The target is the ThiS protein from Shewanella.

Target sequence: MTQNKPEHTASETLINIMLNDEHISVSSDSNISGLLQQQGIAANSVALVRNGTVLPKSRWKETLCRTGDQFEVFALVAGG

Starting minibinder sequence: SEKMRLARAELAHLFRLAEAWDRLYGRVIREEEHEGRPATAADIRRLQQLADQANASYRQLMRILAMP

Here is the predicted structure of the unmutated complex.
């Protein structure tokens, strides 16, 4: 018998994700809105891609970050 | 540079598609949760089409950014 599932730990469990090619540690309970807030990213002016798929803003609060997620954030700024 | 002009235009396109998806999704969810109006097959199909278009726009942006 070889399959064991790690026991879920409390909300203090940290996971690693990638944001714009930087490693970020977040709580295993973090959703994408929480990630962006932690990073100081103004959510109203960005497009977000998760693991190669565009994820619209209305899905951010319902989508948990998972270990190994790769996020790209694109800011649309007027005139730079 | 032509590369950067193309990238900025595609990013704006991607942003508009993602916003359109978000507005439709938000309306559909709000109507279902607050008004008891279930999502229609047409709503679901339009959401899928917008998602597909946004993903295609992202792939095009990546191709532009990979140009020499």

All structures and effects described here come from comparing computed predictions, and none has been measured.

If you make Leu61Phe in the starting binder, predicted binding to the target stays about where it was. The change puts an aromatic ring in place of an aliphatic side chain on the binder's second helix. Neither version has a reliable placement on the target, so there are no contacts to compare, and Leu61 stays.

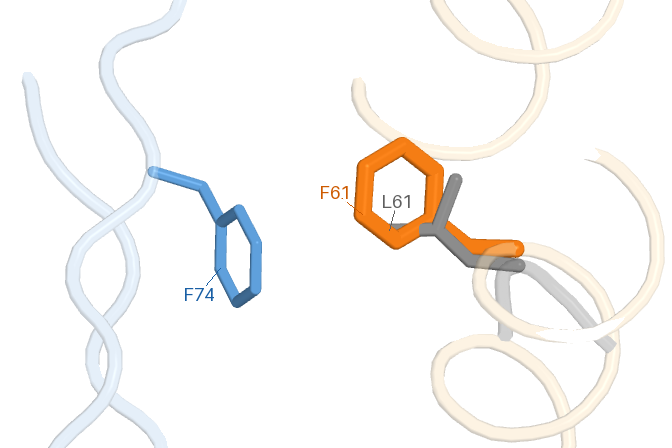
Leu61Phe beside target Phe74, with the old side chain in gray, the new one in orange and the target residue in blue. Each close-up shows one of several predicted models, with close polar atoms joined by dashes; the description keeps to bonds found in a majority of the models.

Phe15Leu/Ala18Phe/Trp21Met/Tyr58Arg leaves the design a weaker binder in the prediction. This mutant removes three aromatic side chains across both helices, adds one elsewhere and introduces a positive charge. Its position on the target is as uncertain as before, so contacts cannot explain the loss. The starting design stands.

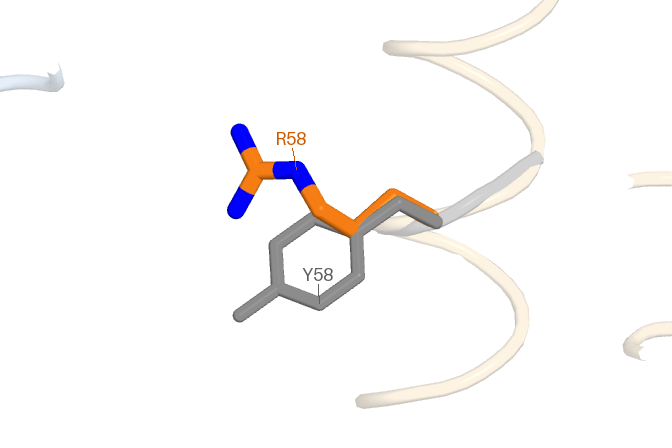
Tyr58Arg, with the old binder laid onto the mutant's pose and no target residue near enough to draw.

Tyr25Phe/Ala54Glu weakens modelled binding to the target. The first helix loses a hydroxyl, and the second gains an acid where it had only a methyl group. With neither design docked convincingly, the cost cannot be assigned to either change, and both are dropped.

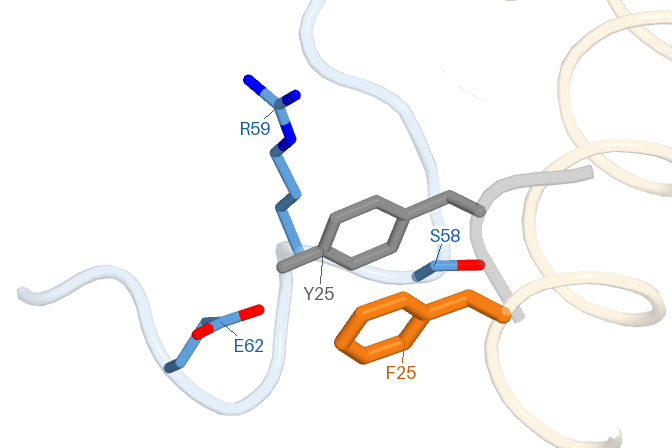
Tyr25Phe with target Ser58, Arg59 and Glu62.

The Leu61Trp mutant looks, as computed, like a worse binder than the best design so far. Since phenylalanine is about neutral here, the larger indole may be too bulky, although there is no dependable complex to check this against. Leucine is kept.

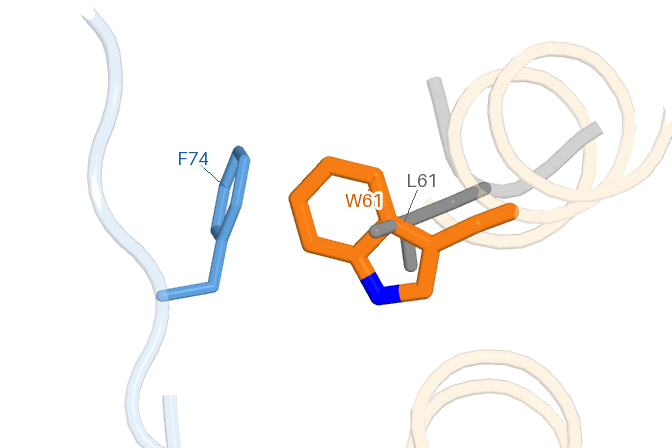
Leu61Trp next to target Phe74.

Asp22Gln/Tyr25Arg is predicted to be probably looser than the best design so far. Removing an acid and adding a base makes this end of the first helix more positive. The binding geometry remains unresolved and offers no explanation, and neither change is carried forward.

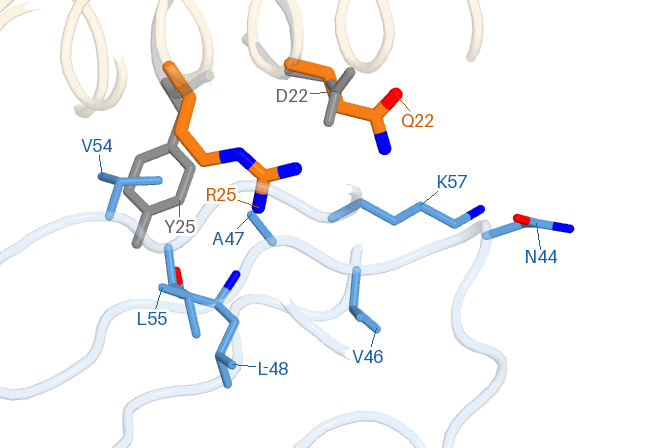
Asp22Gln/Tyr25Arg, with the old binder laid onto the new pose, near target residues including Val46, Val54 and Lys57.

If you make Asp22Ile, expected binding goes down. A branched hydrocarbon replaces the carboxylate on the first helix, again without a trustworthy placement. As a single change, it suggests that the aspartate contributes something isoleucine cannot, and the starting design remains the best so far.

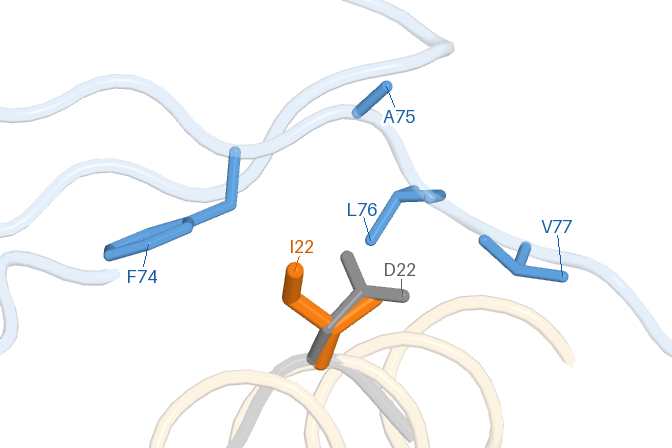
Asp22Ile, with the old binder laid onto the new pose, alongside target Phe74, Ala75, Leu76 and Val77.

Arg8Asn leaves the design a far stronger predicted binder, and it now sits on the target in a well-defined way. Asn8, on the first helix, only grazes target loop residue Val77, which seems too little to account for the gain. More plausibly, the long, charged arginine interferes with docking against this nonpolar loop, and a short, neutral side chain lets the other contacts form. This mutant becomes the best design so far.

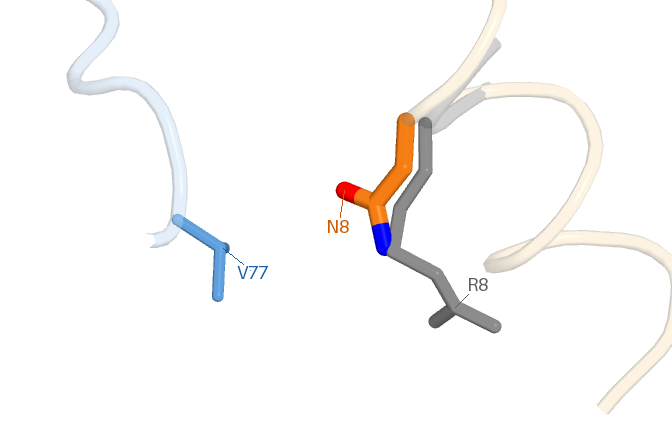
Arg8Asn beside target Val77.

Asn8Tyr/Leu11Trp/Asp22Asn/Tyr58Thr greatly weakens predicted binding, and the defined placement is lost. Before the changes, binder Leu11 rests on target Phe74 and Leu76, while binder Asp22 hydrogen-bonds to target Ser58 and the backbone of Lys57 and Ser58. Binder Tyr58 lies across target Val49, Gly52, Val54 and Phe74 and hydrogen-bonds to Glu72. Threonine probably cannot span that patch, and the new rings may crowd the first helix's contacts, but these effects cannot be separated. None of the changes is kept.

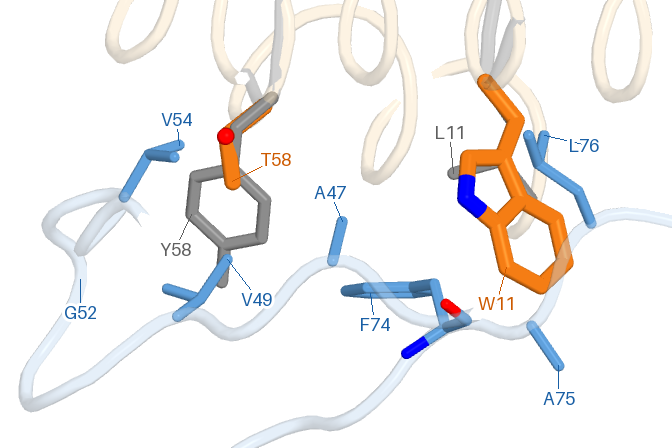
Tyr58Thr and Leu11Trp laid onto the earlier pose, with target residues including Val49, Val54, Phe74 and Leu76.

The Asn55Thr mutant looks like a far worse binder than the best design so far in the prediction. Asn55, on the second helix, touches target Thr53 and hydrogen-bonds to the backbone of Val54, whereas the mutant finds no settled position. The shorter, branched threonine probably cannot reach that loop backbone as the amide does. Asn55 stays.

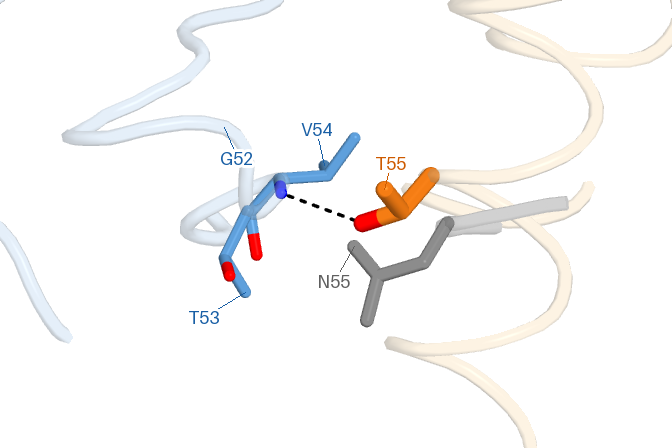
Asn55Thr with target Gly52, Thr53 and Val54.

Phe15Met/Pro38His/Ala54Phe/Asn55Glu is computed to be probably much looser than the best design so far. It no longer docks reliably and is set aside. Beforehand, binder Phe15 lies against target Val46 and Leu76, binder Ala54 meets target Val54, and Pro38 in the binder's loop makes no lasting contact. Losing the Asn55 amide could be enough, given the previous mutant, though a ring in place of Ala54 may also crowd the target.

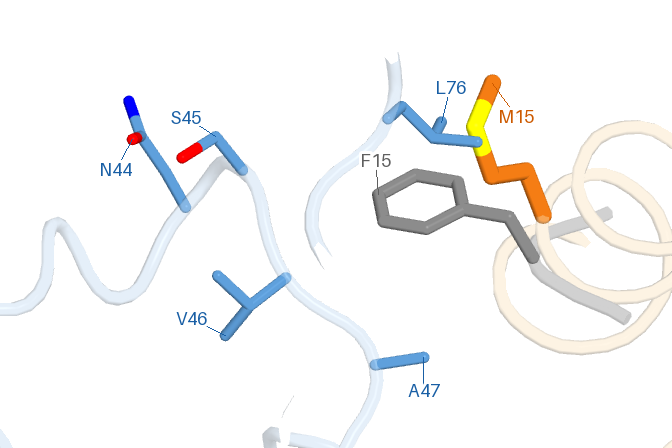
Phe15Met laid onto the earlier pose, with target Asn44 through Ala47 and Leu76.

If you make Phe15Leu/Ile29Lys, predicted binding goes up. On the first helix, Leu15 keeps the contacts with target Val46 and Leu76 and adds Ser45 and Ala47. Lys29 forms a salt bridge with target Glu62, where isoleucine had no consistent partner. Elsewhere, binder Leu11 picks up target Ala75 and binder Leu65 reaches target Phe74, while binder Asn55 loses touch with target Thr53. The gain could come from the charge pair, the adjusted packing or both, and both changes are carried forward.

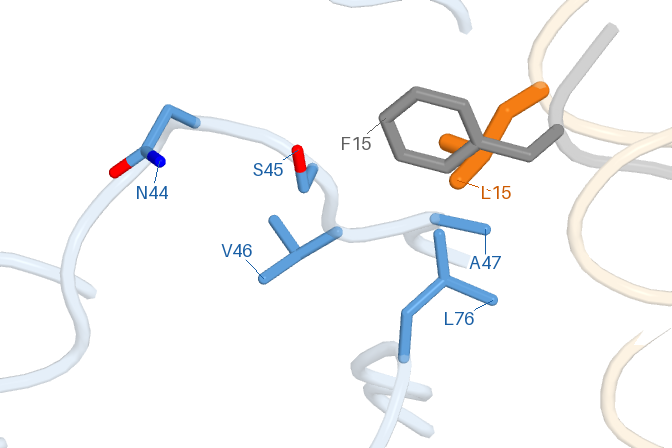
Phe15Leu among target Asn44, Ser45, Val46, Ala47 and Leu76.

Leu15Phe/Trp21Tyr/Tyr25Leu/Ala54Ile leaves the design a much weaker binder as modelled, with no clear docking position. In the best design so far, Trp21 leans on target Pro56 and Arg59, and Tyr25 lies along target Arg59 and hydrogen-bonds to Glu62. Leucine cannot make that bond, tyrosine offers less surface than tryptophan, and isoleucine may be too large opposite target Val54. Phe15 is a less likely cause, since an earlier design docks well with it. The mutant is dropped.

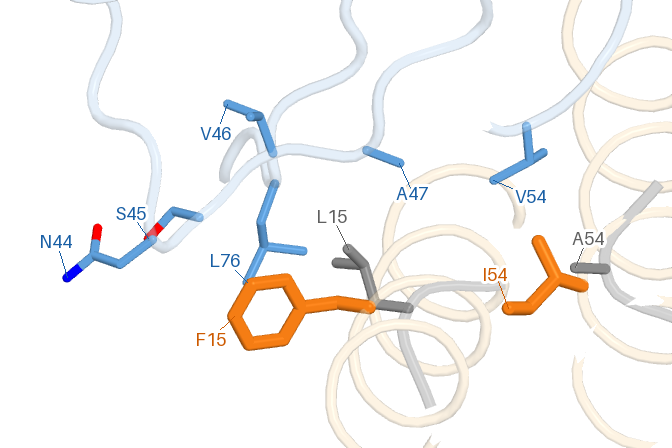
Leu15Phe and Ala54Ile with target residues including Ser45, Val46, Val54 and Leu76.

Leu11Val/Leu15Tyr/Leu61Pro/Leu65Phe sharply weakens computed binding and leaves the placement uncertain. Binder Leu11, Leu61 and Leu65 all gather around Phe74 on a target strand, and binder Leu15 covers target Ser45 through Ala47 and Leu76. Reshaping them together probably spoils this hydrophobic cluster, and proline may distort the second helix as well. The leucines are retained.

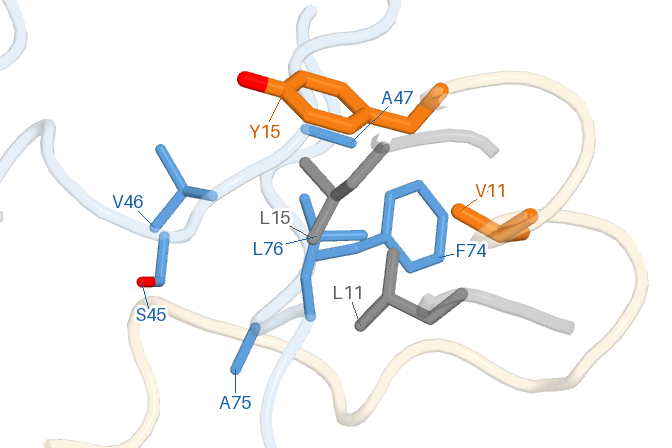
Leu15Tyr and Leu11Val with target Ser45 through Ala47 and Phe74 through Leu76.

The Ala12Met/Leu15Phe/Ala18Thr/Met62Lys mutant looks like a better predicted binder than the best design so far. Met12 settles against target Leu76, which alanine hardly reached. Phe15 meets the same target residues as leucine, and Thr18 only brushes target Val54 and Pro56. On the second helix, Lys62 preserves methionine's contact with target Phe74 and adds a salt bridge to Glu72. Binder Asn8 and Tyr58 also gain packing against target Leu76 and Glu72, respectively. Better coverage of Leu76 and the new charge pair are plausible causes, though neither is tested alone. All four changes are carried forward.

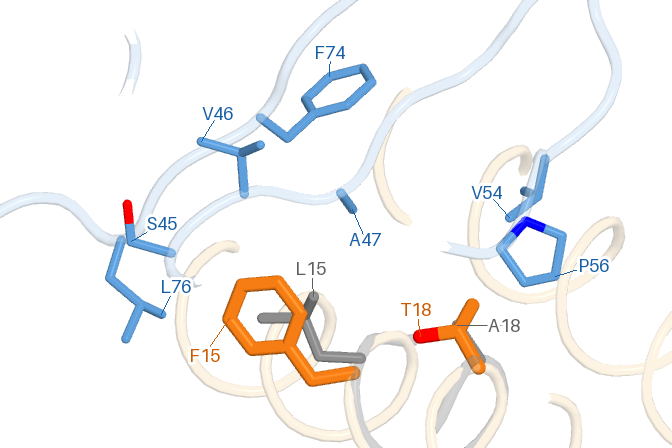
Leu15Phe and Ala18Thr with target residues including Val46, Val54, Pro56 and Leu76.

Arg5Ser is probably indistinguishable from the best design so far in predicted binding. Arg5, near the start of the first helix, makes only glancing contact with target Gly80, and serine has no persistent contact. The position appears peripheral, and Arg5 stays.

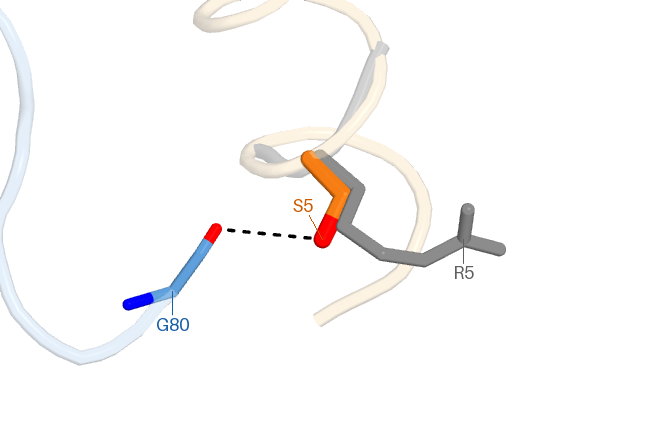
Arg5Ser near target Gly80.

If you make Leu11Met/Asp22Val, modelled binding goes down steeply and the binder loses its defined position. Binder Leu11 fits against target Phe74, Ala75 and Leu76, while binder Asp22 hydrogen-bonds to both the backbone and side chain of target Ser58. Methionine is still hydrophobic, but valine cannot replace those bonds, which makes it the likelier cause without clearing methionine. Neither change is kept.

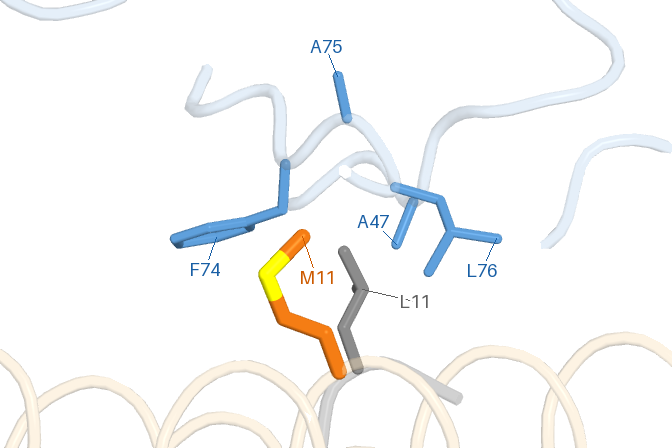
Leu11Met with target Ala47, Phe74, Ala75 and Leu76.

Asn8Lys/Asp22Val is expected to leave the design a far weaker binder, again without reliable docking. Besides the aspartate's bonds to target Ser58, this mutant gives up Asn8, which now touches target Leu76 and hydrogen-bonds to the Val77 backbone. Lysine restores a long, positive side chain like the original arginine, so either change could be harmful. Both are discarded.

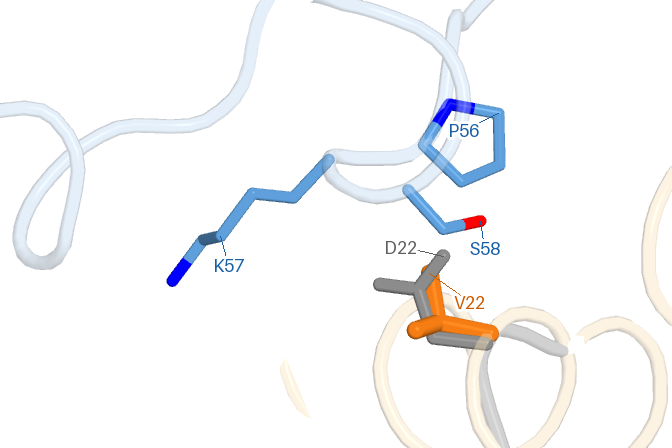
Asp22Val laid onto the earlier pose, with target Pro56, Lys57 and Ser58.

Tyr25Glu weakens predicted binding to the target. The tyrosine's hydrogen bond to Glu62 on the target's helix gives way to a salt bridge with target Arg59 and a hydrogen bond to Ser58. Binder Trp21 and Asn55 gain contact with target Val54, and binder Asp22 with target Lys57. At the other end, however, binder Asn8 lets go of target Leu76 and Val77, and binder Leu11 loses target Ala75. The new charge pair may shift the binder at the expense of those distant contacts. Tyr25 stays.

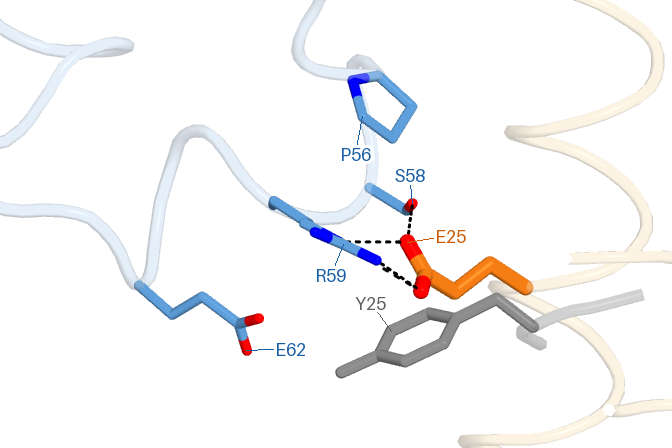
Tyr25Glu with target Pro56, Ser58, Arg59 and Glu62.

The Tyr58His mutant looks, by prediction, like neither a better nor a worse binder than the best design so far. Histidine still covers target Val49, Val54 and Phe74 and hydrogen-bonds to Glu72, though it no longer packs against Gly52 or Glu72. A smaller ring with a hydrogen-bond donor appears sufficient, but with no clear gain, Tyr58 is kept.

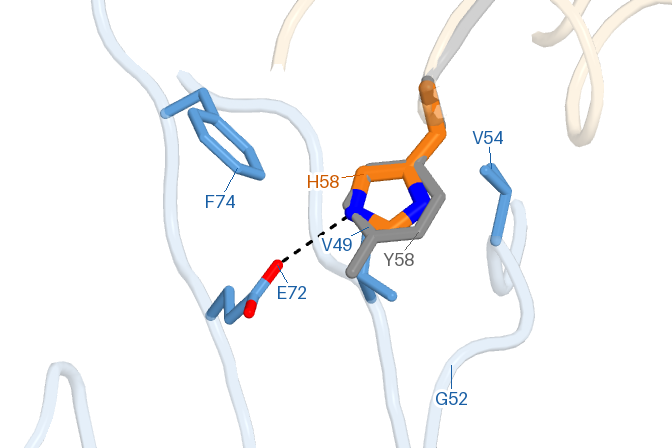
Tyr58His with target Val49, Gly52, Val54, Glu72 and Phe74.

The best design overall carries Arg8Asn/Ala12Met/Ala18Thr/Ile29Lys/Met62Lys. It has a confidently modelled interface and is predicted to bind far better than the start.

Final sequence: SEKMRLANAELMHLFRLTEAWDRLYGRVKREEEHEGRPATAADIRRLQQLADQANASYRQLKRILAMP

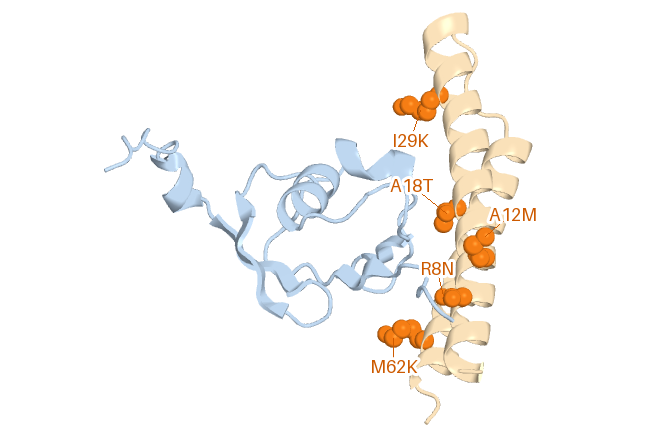
The whole final complex, with the target in pale blue, the binder in pale orange and side chains that differ from the start as orange spheres.

Against this target, the predictions favor a hydrophobic face on two helices, bordered by well-placed polar groups. Binder leucines at 11, 61 and 65 surround target Phe74, and binder Met12 and Phe15 cover target Leu76, with leucine also accommodated at 15. Binder Met4 meets target Val77, while binder Leu14 and the small Ala54 meet target Val54. Binder position 58 suits a ring that can hydrogen-bond to target Glu72, either tyrosine or histidine, and binder Lys62 pairs with the same acid.

The clearest single preferences are for asparagine at binder positions 8 and 55, where it bonds to the target backbone at Val77 and Val54. Around the target's helix, the favored binder residues are Asp22 for Ser58, Trp21 for Pro56 and Arg59, and Tyr25 for Arg59 and Glu62. Binder Lys29 is less certain, as its salt bridge is not among the final contacts. The predictions argue against arginine at 8, threonine at 55, glutamate at 25, tryptophan at 61 and branched hydrophobic residues at 22, and they favor a new charge pair only when the rest of the interface holds.